Q: The target is an Abi-like protein: MKYKDYEAAFSQARLSRYLNACAGDKNKALILYRYNLKLCQKFYGVLGLFEVVFRNAVNEHYKRHFGDEDWIRTQIHAGGMLESSPQVSDVTRYISKLSDAGKYTHDRLVSSVSFGFWTYLFNKQPFRKGGQSLLAIFPHKTKGLGQRAIYNELMEIKSFRNRIAHHEPICFDMDGNKDVEFAQSNYNQILKYVGFLGYNKNELFYGLDVLPDRTIQKIRDL

The starting minibinder is: DEVEEAVMKYLKETDDPEEIARKLIKKFKKEGAAVLEKAFDILEQFLDPEDRNIAEDVIVDAILSM

Predicted structure:
Amino acid sequence: MKYKDYEAAFSQARLSRYLNACAGDKNKALILYRYNLKLCQKFYGVLGLFEVVFRNAVNEHYKRHFGDEDWIRTQIHAGGMLESSPQVSDVTRYISKLSDAGKYTHDRLVSSVSFGFWTYLFNKQPFRKGGQSLLAIFPHKTKGLGQRAIYNELMEIKSFRNRIAHHEPICFDMDGNKDVEFAQSNYNQILKYVGFLGYNKNELFYGLDVLPDRTIQKIRDL
Amino acid sequence: DEVEEAVMKYLKETDDPEEIARKLIKKFKKEGAAVLEKAFDILEQFLDPEDRNIAEDVIVDAILSM
Repeated sequence: MKYKDYEAAFSQARLSRYLNACAGDKNKALILYRYNLKLCQKFYGVLGLFEVVFRNAVNEHYKRHFGDEDWIRTQIHAGGMLESSPQVSDVTRYISKLSDAGKYTHDRLVSSVSFGFWTYLFNKQPFRKGGQSLLAIFPHKTKGLGQRAIYNELMEIKSFRNRIAHHEPICFDMDGNKDVEFAQSNYNQILKYVGFLGYNKNELFYGLDVLPDRTIQKIRDL
Repeated sequence: DEVEEAVMKYLKETDDPEEIARKLIKKFKKEGAAVLEKAFDILEQFLDPEDRNIAEDVIVDAILSM
């Protein structure tokens, strides 16, 4: 099967970015495309597990802080921590949907809200209304790392997660050159926050078949 | 299909992922890189992660040499 036949199997616009980054080397472009797809798949697993342990840490913190097993529903009203949240209408819709079906539980609501809901709680307003207490979920955080820096870094992780969810490549810079350091930097940041939460990388990701490390290095050396 | 039949045949002949990869290369190299990649996509489904890495390296090296 020739490169021309392979182009017919893939969008020409998608494949052209890989071909340009490989200086017209069709076989290199094919391998780079494969490595990018595998890397995205590996990050999907890593991010999925990170999101679960991260949101559970936030949820358990606010259950304790408010003394309220149903704190999201309590805090979404006027005067509550969540009143100005950009996700208020979505959360209200999920509550209504679950309640109308007779299936509302706090745990089901927690599973329904987006990653962005959890990261937004580190923004200035909800952090302050939460008693400025949320950083306690990071017992191993870097000393002196404050709310603003943590919020910005979590927003970078969210942006990276959204890029992968939208099937956008993660192996190019803004000029279309091969650049795996964007993926490497985001991986390092995810691992940093895994460590801040008190988890060991190998223990948390035990159930994943493969991690991004090898594929990042394969792209770098390609 | 011929590619799937070859993968299944070589999986029955040996447990060595490098040997399977080299047999696939020998059979399909002249048909092009995309056929080898298809063969490897099928093969991956039957290999554990360490064996996938071994077979991948062998097949990728062959594609880059084409």

A: All structures and binding changes here come from computer prediction, not from lab measurement.

Q: Does swapping the binder's alanine 34 to glycine damage binding?

A: It doesn't; predicted binding is about the same. In helix 3, Ala34 only grazes the target's Met1, Tyr6 and Leu30. Glycine gives up the methyl group and makes a backbone-to-backbone hydrogen bond with Met1, for no net benefit. The starting design remains the parent sequence, the one each new mutant is built on and compared with.

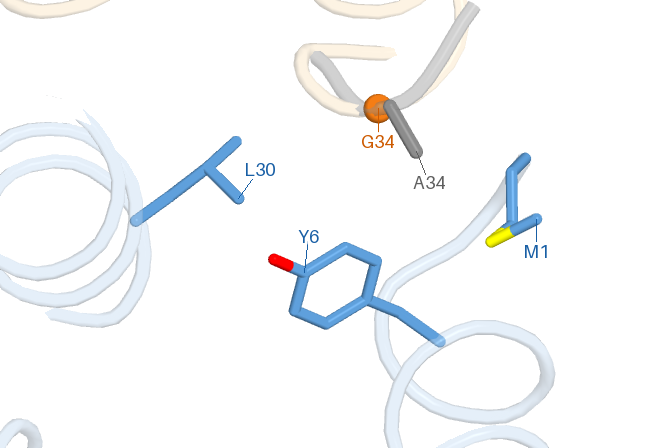
Alanine 34 to glycine, with the old side chain in gray, the new residue in orange and the target's Met1, Tyr6 and Leu30 in blue. Here and below, any dashes link polar atoms that lie close in one sampled model; a bond that most other predictions lack is treated as absent in the text.

Q: Is asparagine 53 to tyrosine likely to hurt the interaction?

A: Yes, it is predicted to hurt it badly. Asn53, in helix 4, rests against the target's Arg214 and holds it through hydrogen bonds involving both side chain and backbone. With tyrosine, the binder cannot be placed reliably on the target. The large ring probably cannot reproduce that close polar fit.

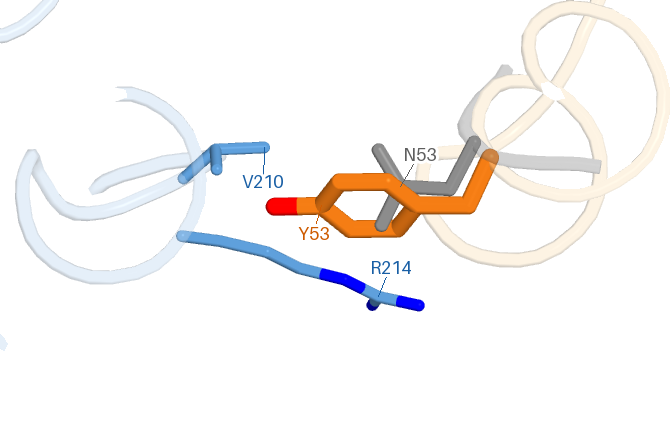
Asparagine 53 to tyrosine, beside the target's Val210 and Arg214.

Q: Consider asparagine 53 to phenylalanine. Does it raise, lower or preserve binding?

A: It sharply lowers predicted binding, again leaving no trustworthy bound arrangement. Phenylalanine's side chain cannot replace the amide's hydrogen bonding to the target's Arg214. Since the ring fails with or without a hydroxyl, the site seems to prefer something compact and polar. Asn53 stays.

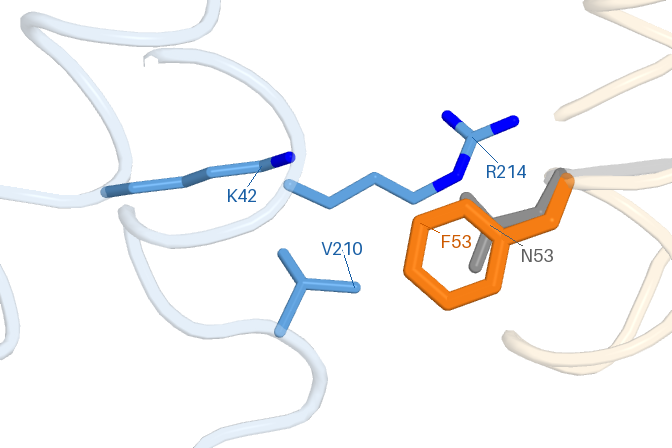
Asparagine 53 to phenylalanine, overlaid on the earlier design's pose, with the target's Lys42, Val210 and Arg214.

Q: Assess whether proline 49 to alanine damages binding.

A: It does; predicted binding suffers greatly. Pro49, early in helix 4, lies against Asp209 in a target loop, whereas the alanine mutant finds no dependable docking position. Proline's rigid ring may both supply a contact surface and shape the start of the helix, and it remains in the parent sequence.

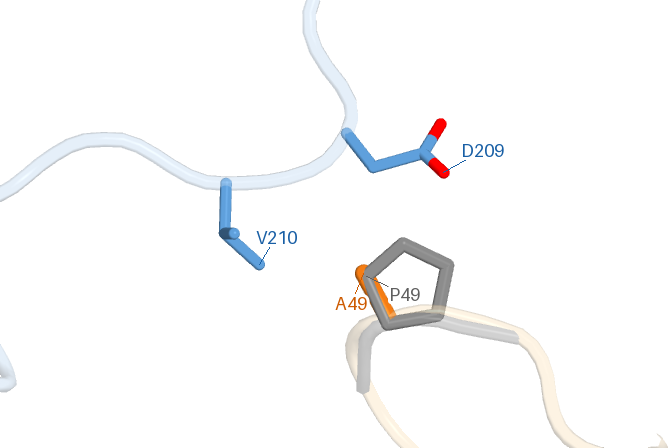
Proline 49 to alanine, overlaid on the earlier design's pose, with the target's Asp209 and Val210.

Q: Would swapping the binder's lysine 38 to tyrosine hurt the interaction?

A: No, it is predicted to help a great deal. This helix 3 lysine has no lasting contact with the target, but tyrosine settles against the target's Met1 and Tyr6. The binder's Val35 also gains contact with target Tyr3, and its Leu64 with target Ile31, although its Glu56 loses a salt bridge to the target's own Lys38. An aromatic ring probably suits this largely nonpolar patch better than a flexible, charged chain. This mutant becomes the parent sequence.

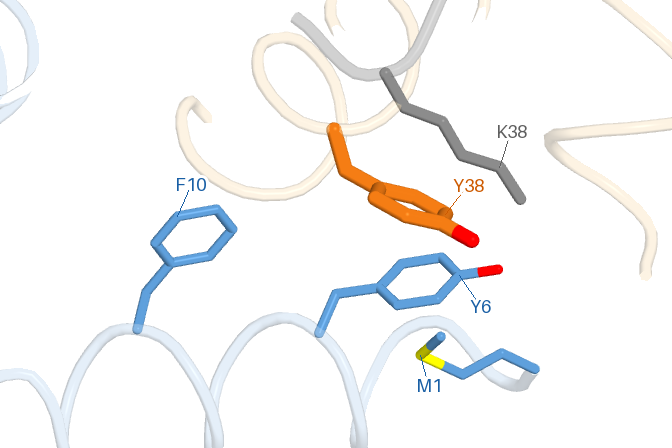
Lysine 38 to tyrosine, with the target's Met1, Tyr6 and Phe10.

Q: Does phenylalanine 40 to glutamine raise, lower or preserve binding?

A: It roughly preserves predicted binding. Phe40, in helix 3, leans on the target's Arg34, while glutamine only brushes the target's Lys38. The binder's Glu44 and Glu56 lose their salt bridges to Arg34, and Glu56 pairs with target Lys38, which may partly compensate. The ring appears dispensable, but the swap is not kept.

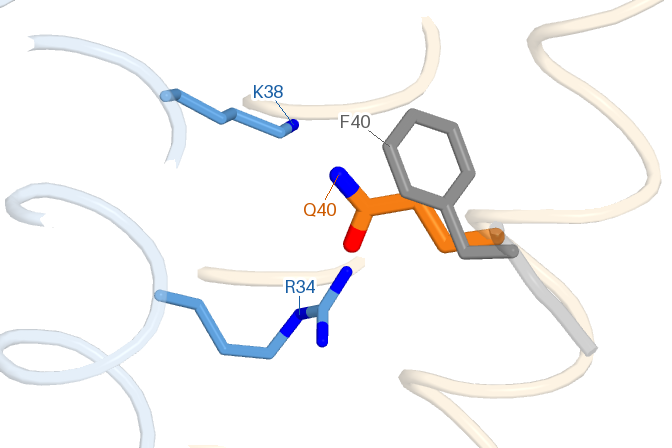
Phenylalanine 40 to glutamine, near the target's Arg34 and Lys38.

Q: Does phenylalanine 28 to glutamine damage binding?

A: It does; modelled binding falls steeply. Neither residue at this helix 2 position keeps in contact with the target. The binder's Tyr38 loses its packing against target Tyr6, and its Glu56 gains a salt bridge to target Lys38, but these shifts hardly explain so large a drop. Phe28 may support the binder's own core and so help position the binding helices. It stays.

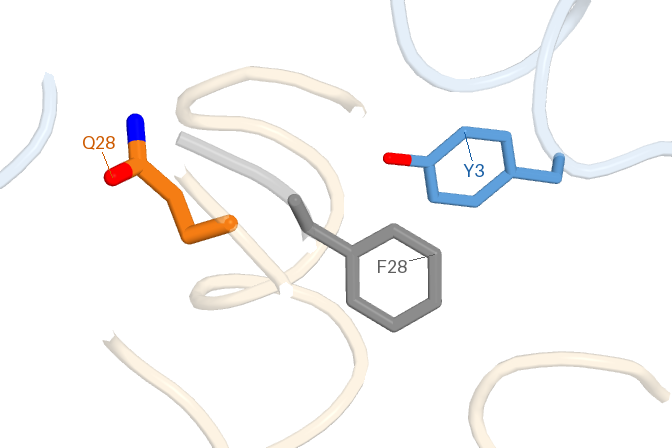
Phenylalanine 28 to glutamine, with the target's Tyr3.

Q: Is glutamate 44 to glutamine likely to hurt the interaction?

A: Yes, weaker binding is predicted. From helix 3, Glu44 forms salt bridges with the target's Arg34 and Lys38. Glutamine is similar in size but neutral, and only skims Arg34. The binder's Phe40 and Glu56 also let go of Arg34, with Glu56 turning to target Lys38. The negative charge seems to help organize this basic patch, so Glu44 is retained.

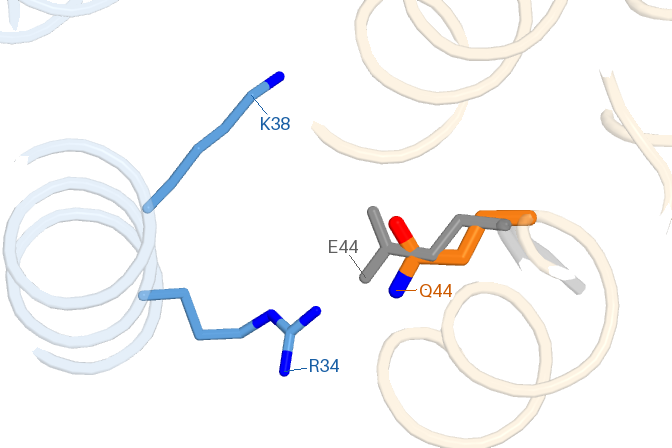
Glutamate 44 to glutamine, beside the target's Arg34 and Lys38.

Q: Consider phenylalanine 40 to leucine. Does binding rise, fall or hold?

A: It is predicted to rise. Leucine lies against the target's Arg34 as phenylalanine does, and the binder's Glu56 now packs against that arginine too. A smaller nonpolar side chain may cover the arginine's hydrocarbon stem while leaving more room for nearby acids. That would also fit glutamine, which is smaller but loses the packing and brings no gain. Leu40 joins Tyr38 in the parent sequence.

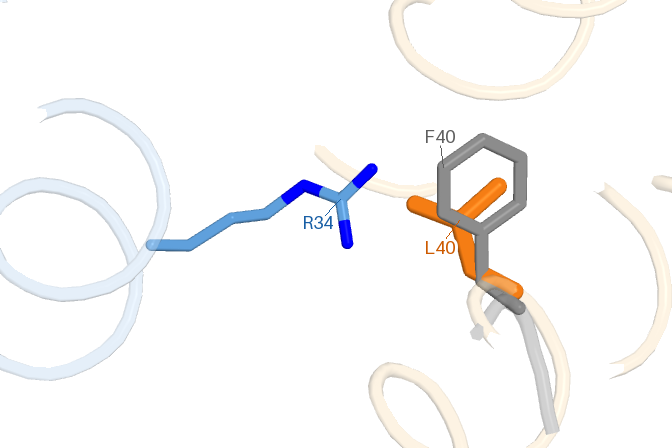
Phenylalanine 40 to leucine, with the target's Arg34.

Q: Assess whether aspartate 57 to glutamine damages binding.

A: It does; computed binding suffers. Asp57, in helix 4, makes salt bridges with the target's Arg214 and Lys218, while glutamine scarcely reaches Lys218. The binder's Asn53 and Glu56 also shift their polar contacts from Arg214 to Lys218. This suggests that the aspartate steadies a wider network around Arg214. The swap is dropped.

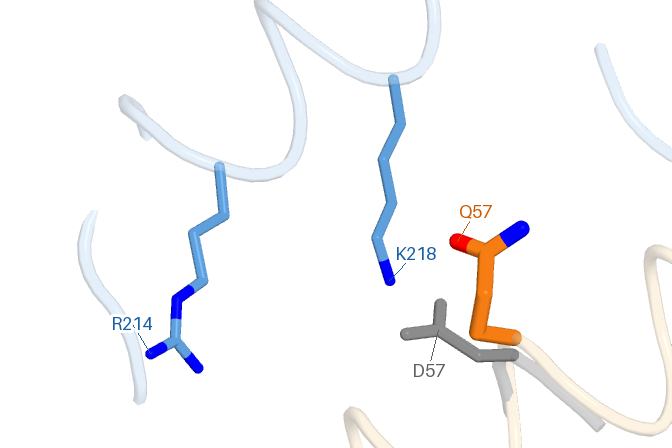
Aspartate 57 to glutamine, near the target's Arg214 and Lys218.

Q: Would glutamate 56 to tryptophan hurt the interaction?

A: Yes, severely, according to the prediction. Glu56, in helix 4, rests on the target's Arg34 and forms salt bridges with both Arg34 and Arg214, linking parts of the target that are distant in sequence. The tryptophan mutant yields no reliable complex. Lost charge and added bulk could each be responsible, and this swap cannot separate them. Glu56 stays.

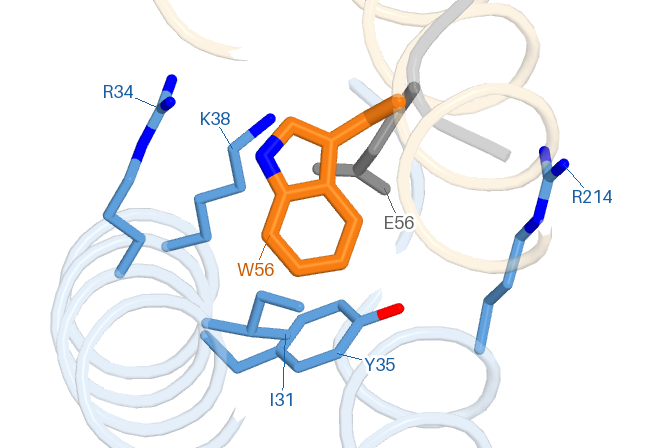
Glutamate 56 to tryptophan, with the target's Ile31, Arg34, Tyr35, Lys38 and Arg214.

Q: Does glutamate 37 to leucine raise, lower or preserve binding?

A: It raises predicted binding. Glu37, in helix 3, hydrogen-bonds to the target's Tyr6, sits against Leu30 and Arg34, and forms a salt bridge with that arginine. Leucine keeps only the packing, and the binder's Glu56 stops packing against Arg34. The gain despite these losses suggests that a nonpolar surface beside target Leu30 matters more here than charge, which is costly to pull out of water. Leu37 enters the parent sequence.

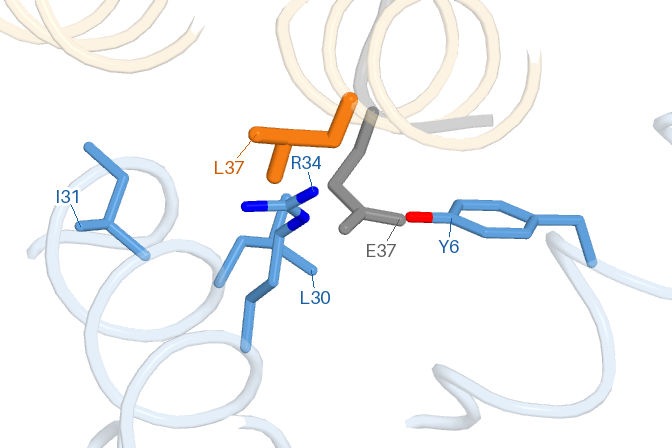
Glutamate 37 to leucine, among the target's Tyr6, Leu30, Ile31 and Arg34.

Q: Does alanine 34 to isoleucine damage binding?

A: It doesn't; modelled binding is stable. In the current parent sequence, Ala34 touches the target's Tyr3. Isoleucine also reaches Tyr6, Glu7, Phe10 and Leu30. The binder's Leu37 gains contacts with target Tyr6 and Ile31, while its Leu64 loses Ile31. The broader contact brings no clear advantage, so the swap is not kept.

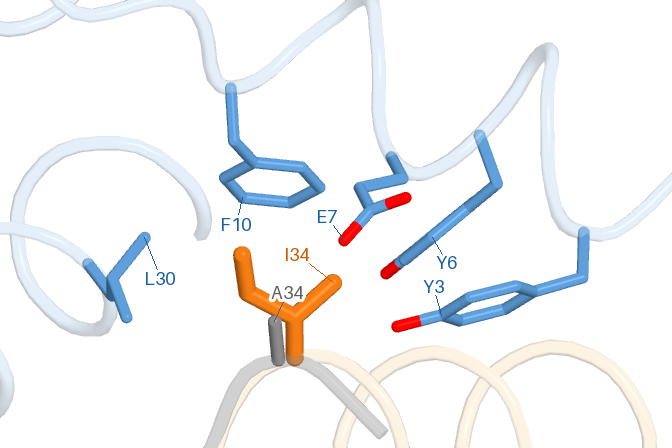
Alanine 34 to isoleucine, with the target's Tyr3, Tyr6, Glu7, Phe10 and Leu30.

Q: Is alanine 34 to proline likely to hurt the interaction?

A: No, the predicted interaction stays about the same. Proline trades alanine's contact with the target's Tyr3 for one with Leu30. Proline often disrupts helices, but this position is near the start of helix 3, where it is probably easier to accommodate. The parent sequence keeps alanine.

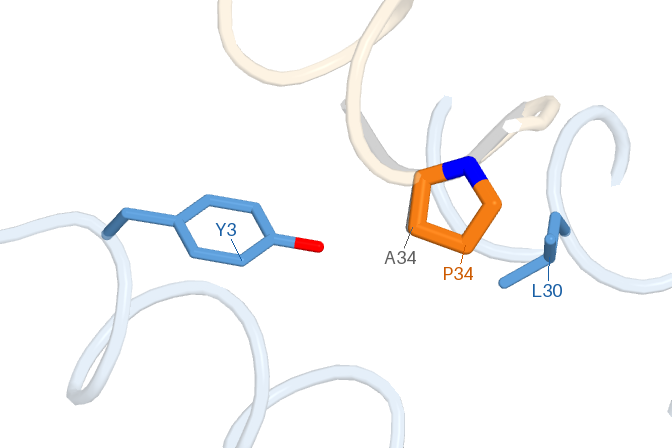
Alanine 34 to proline, near the target's Tyr3 and Leu30.

Q: Consider aspartate 41 to glutamate. Does it raise, lower or preserve binding?

A: It is expected to preserve it. Asp41, in helix 3, hydrogen-bonds to the target's Tyr6 and pairs with Arg34. The longer glutamate keeps that salt bridge, adds one to target Lys38 and rests against Tyr6 in place of the hydrogen bond. Meanwhile the binder's Leu37 loses contact with Arg34. Gains and losses appear to cancel, and Asp41 stays.

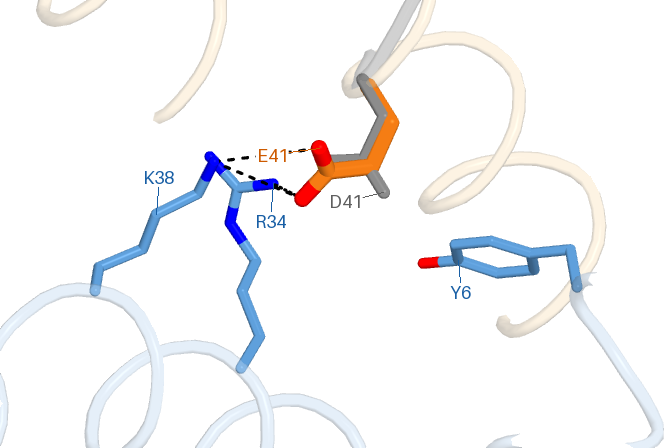
Aspartate 41 to glutamate, with the target's Tyr6, Arg34 and Lys38.

Q: Assess whether methionine 66 to threonine damages binding.

A: It doesn't; predicted binding holds steady. Met66, in the loop that ends the binder, makes only glancing contact with the target's Asn27. Threonine forms a hydrogen bond with it, but such a bond may be worth little at a chain end where water competes. The parent sequence is unchanged.

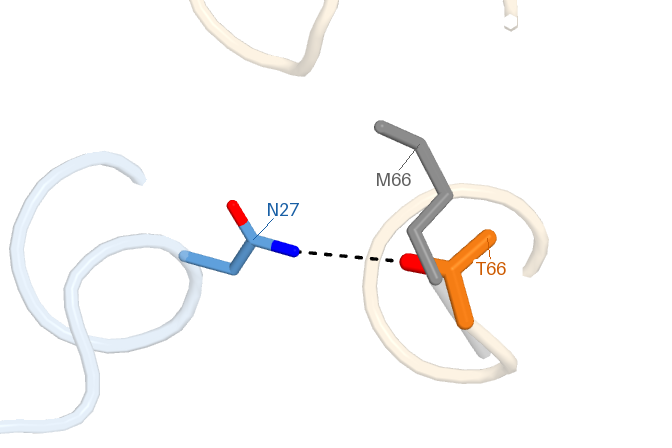
Methionine 66 to threonine, beside the target's Asn27.

Q: Would aspartate 57 to alanine hurt the interaction?

A: Yes, it is predicted to weaken it. Alanine loses the salt bridges to the target's Arg214 and Lys218 and makes no lasting contact of its own. The binder's Asn53 and Glu56 again lose their polar links to Arg214. New salt bridges, from binder Glu50 to Arg214 and from Glu56 to Lys218, do not appear to make up for it. As glutamine also does worse, charge is the likely requirement, and Asp57 stays.

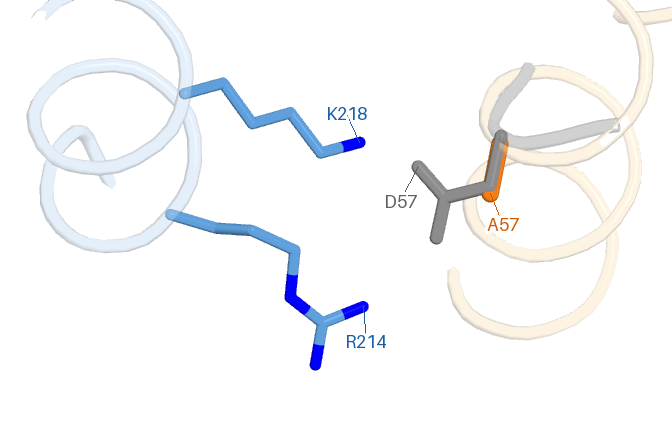
Aspartate 57 to alanine, with the target's Arg214 and Lys218.

Q: Which design comes out best overall?

A: The one combining lysine 38 to tyrosine, phenylalanine 40 to leucine and glutamate 37 to leucine. Its predicted binding is far better than the starting design's, and its interface is modelled with confidence.

Its sequence is: DEVEEAVMKYLKETDDPEEIARKLIKKFKKEGAAVLLYALDILEQFLDPEDRNIAEDVIVDAILSM

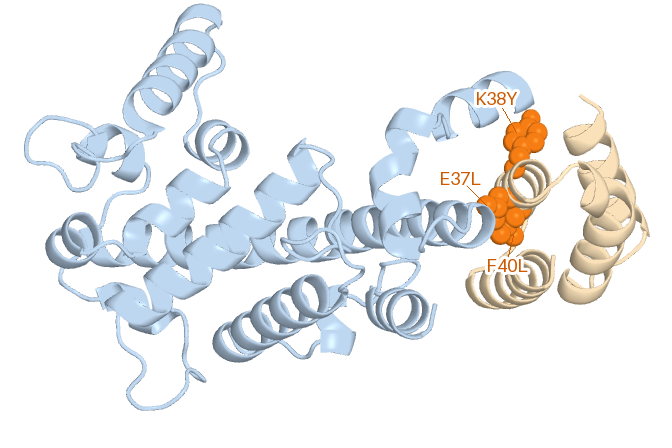
The whole final complex, with the target in pale blue, the binder in pale orange and the side chains that differ from the start as orange spheres.

Q: What does this target want from a binder?

A: The predictions favor acids facing the target's basic residues, flanked by nonpolar packing. On binder helix 3, that means tyrosine at 38 against the target's Met1, Tyr3 and Tyr6, leucine at 37 against Leu30 and Arg34, and leucine at 40 against Arg34. Either acid serves at binder position 41, and glutamate is favored at 44, facing the target's Arg34 and Lys38.

On helix 4, they favor Pro49 against the target's loop, compact Asn53 at target Arg214, and negative charges at 56 and 57, which between them engage the target's Arg34, Arg214 and Lys218. The binder's Val60, Ile63 and Leu64 cover target Ile31, though no mutant tests them.

They argue against aromatic rings at binder positions 53 and 56, neutralizing 44 or 57, alanine at 49, and glutamine in place of Phe28, even though it lies off the interface. Positions 34 and 66 tolerate the swaps tried, but extra contacts there bring no clear predicted gain.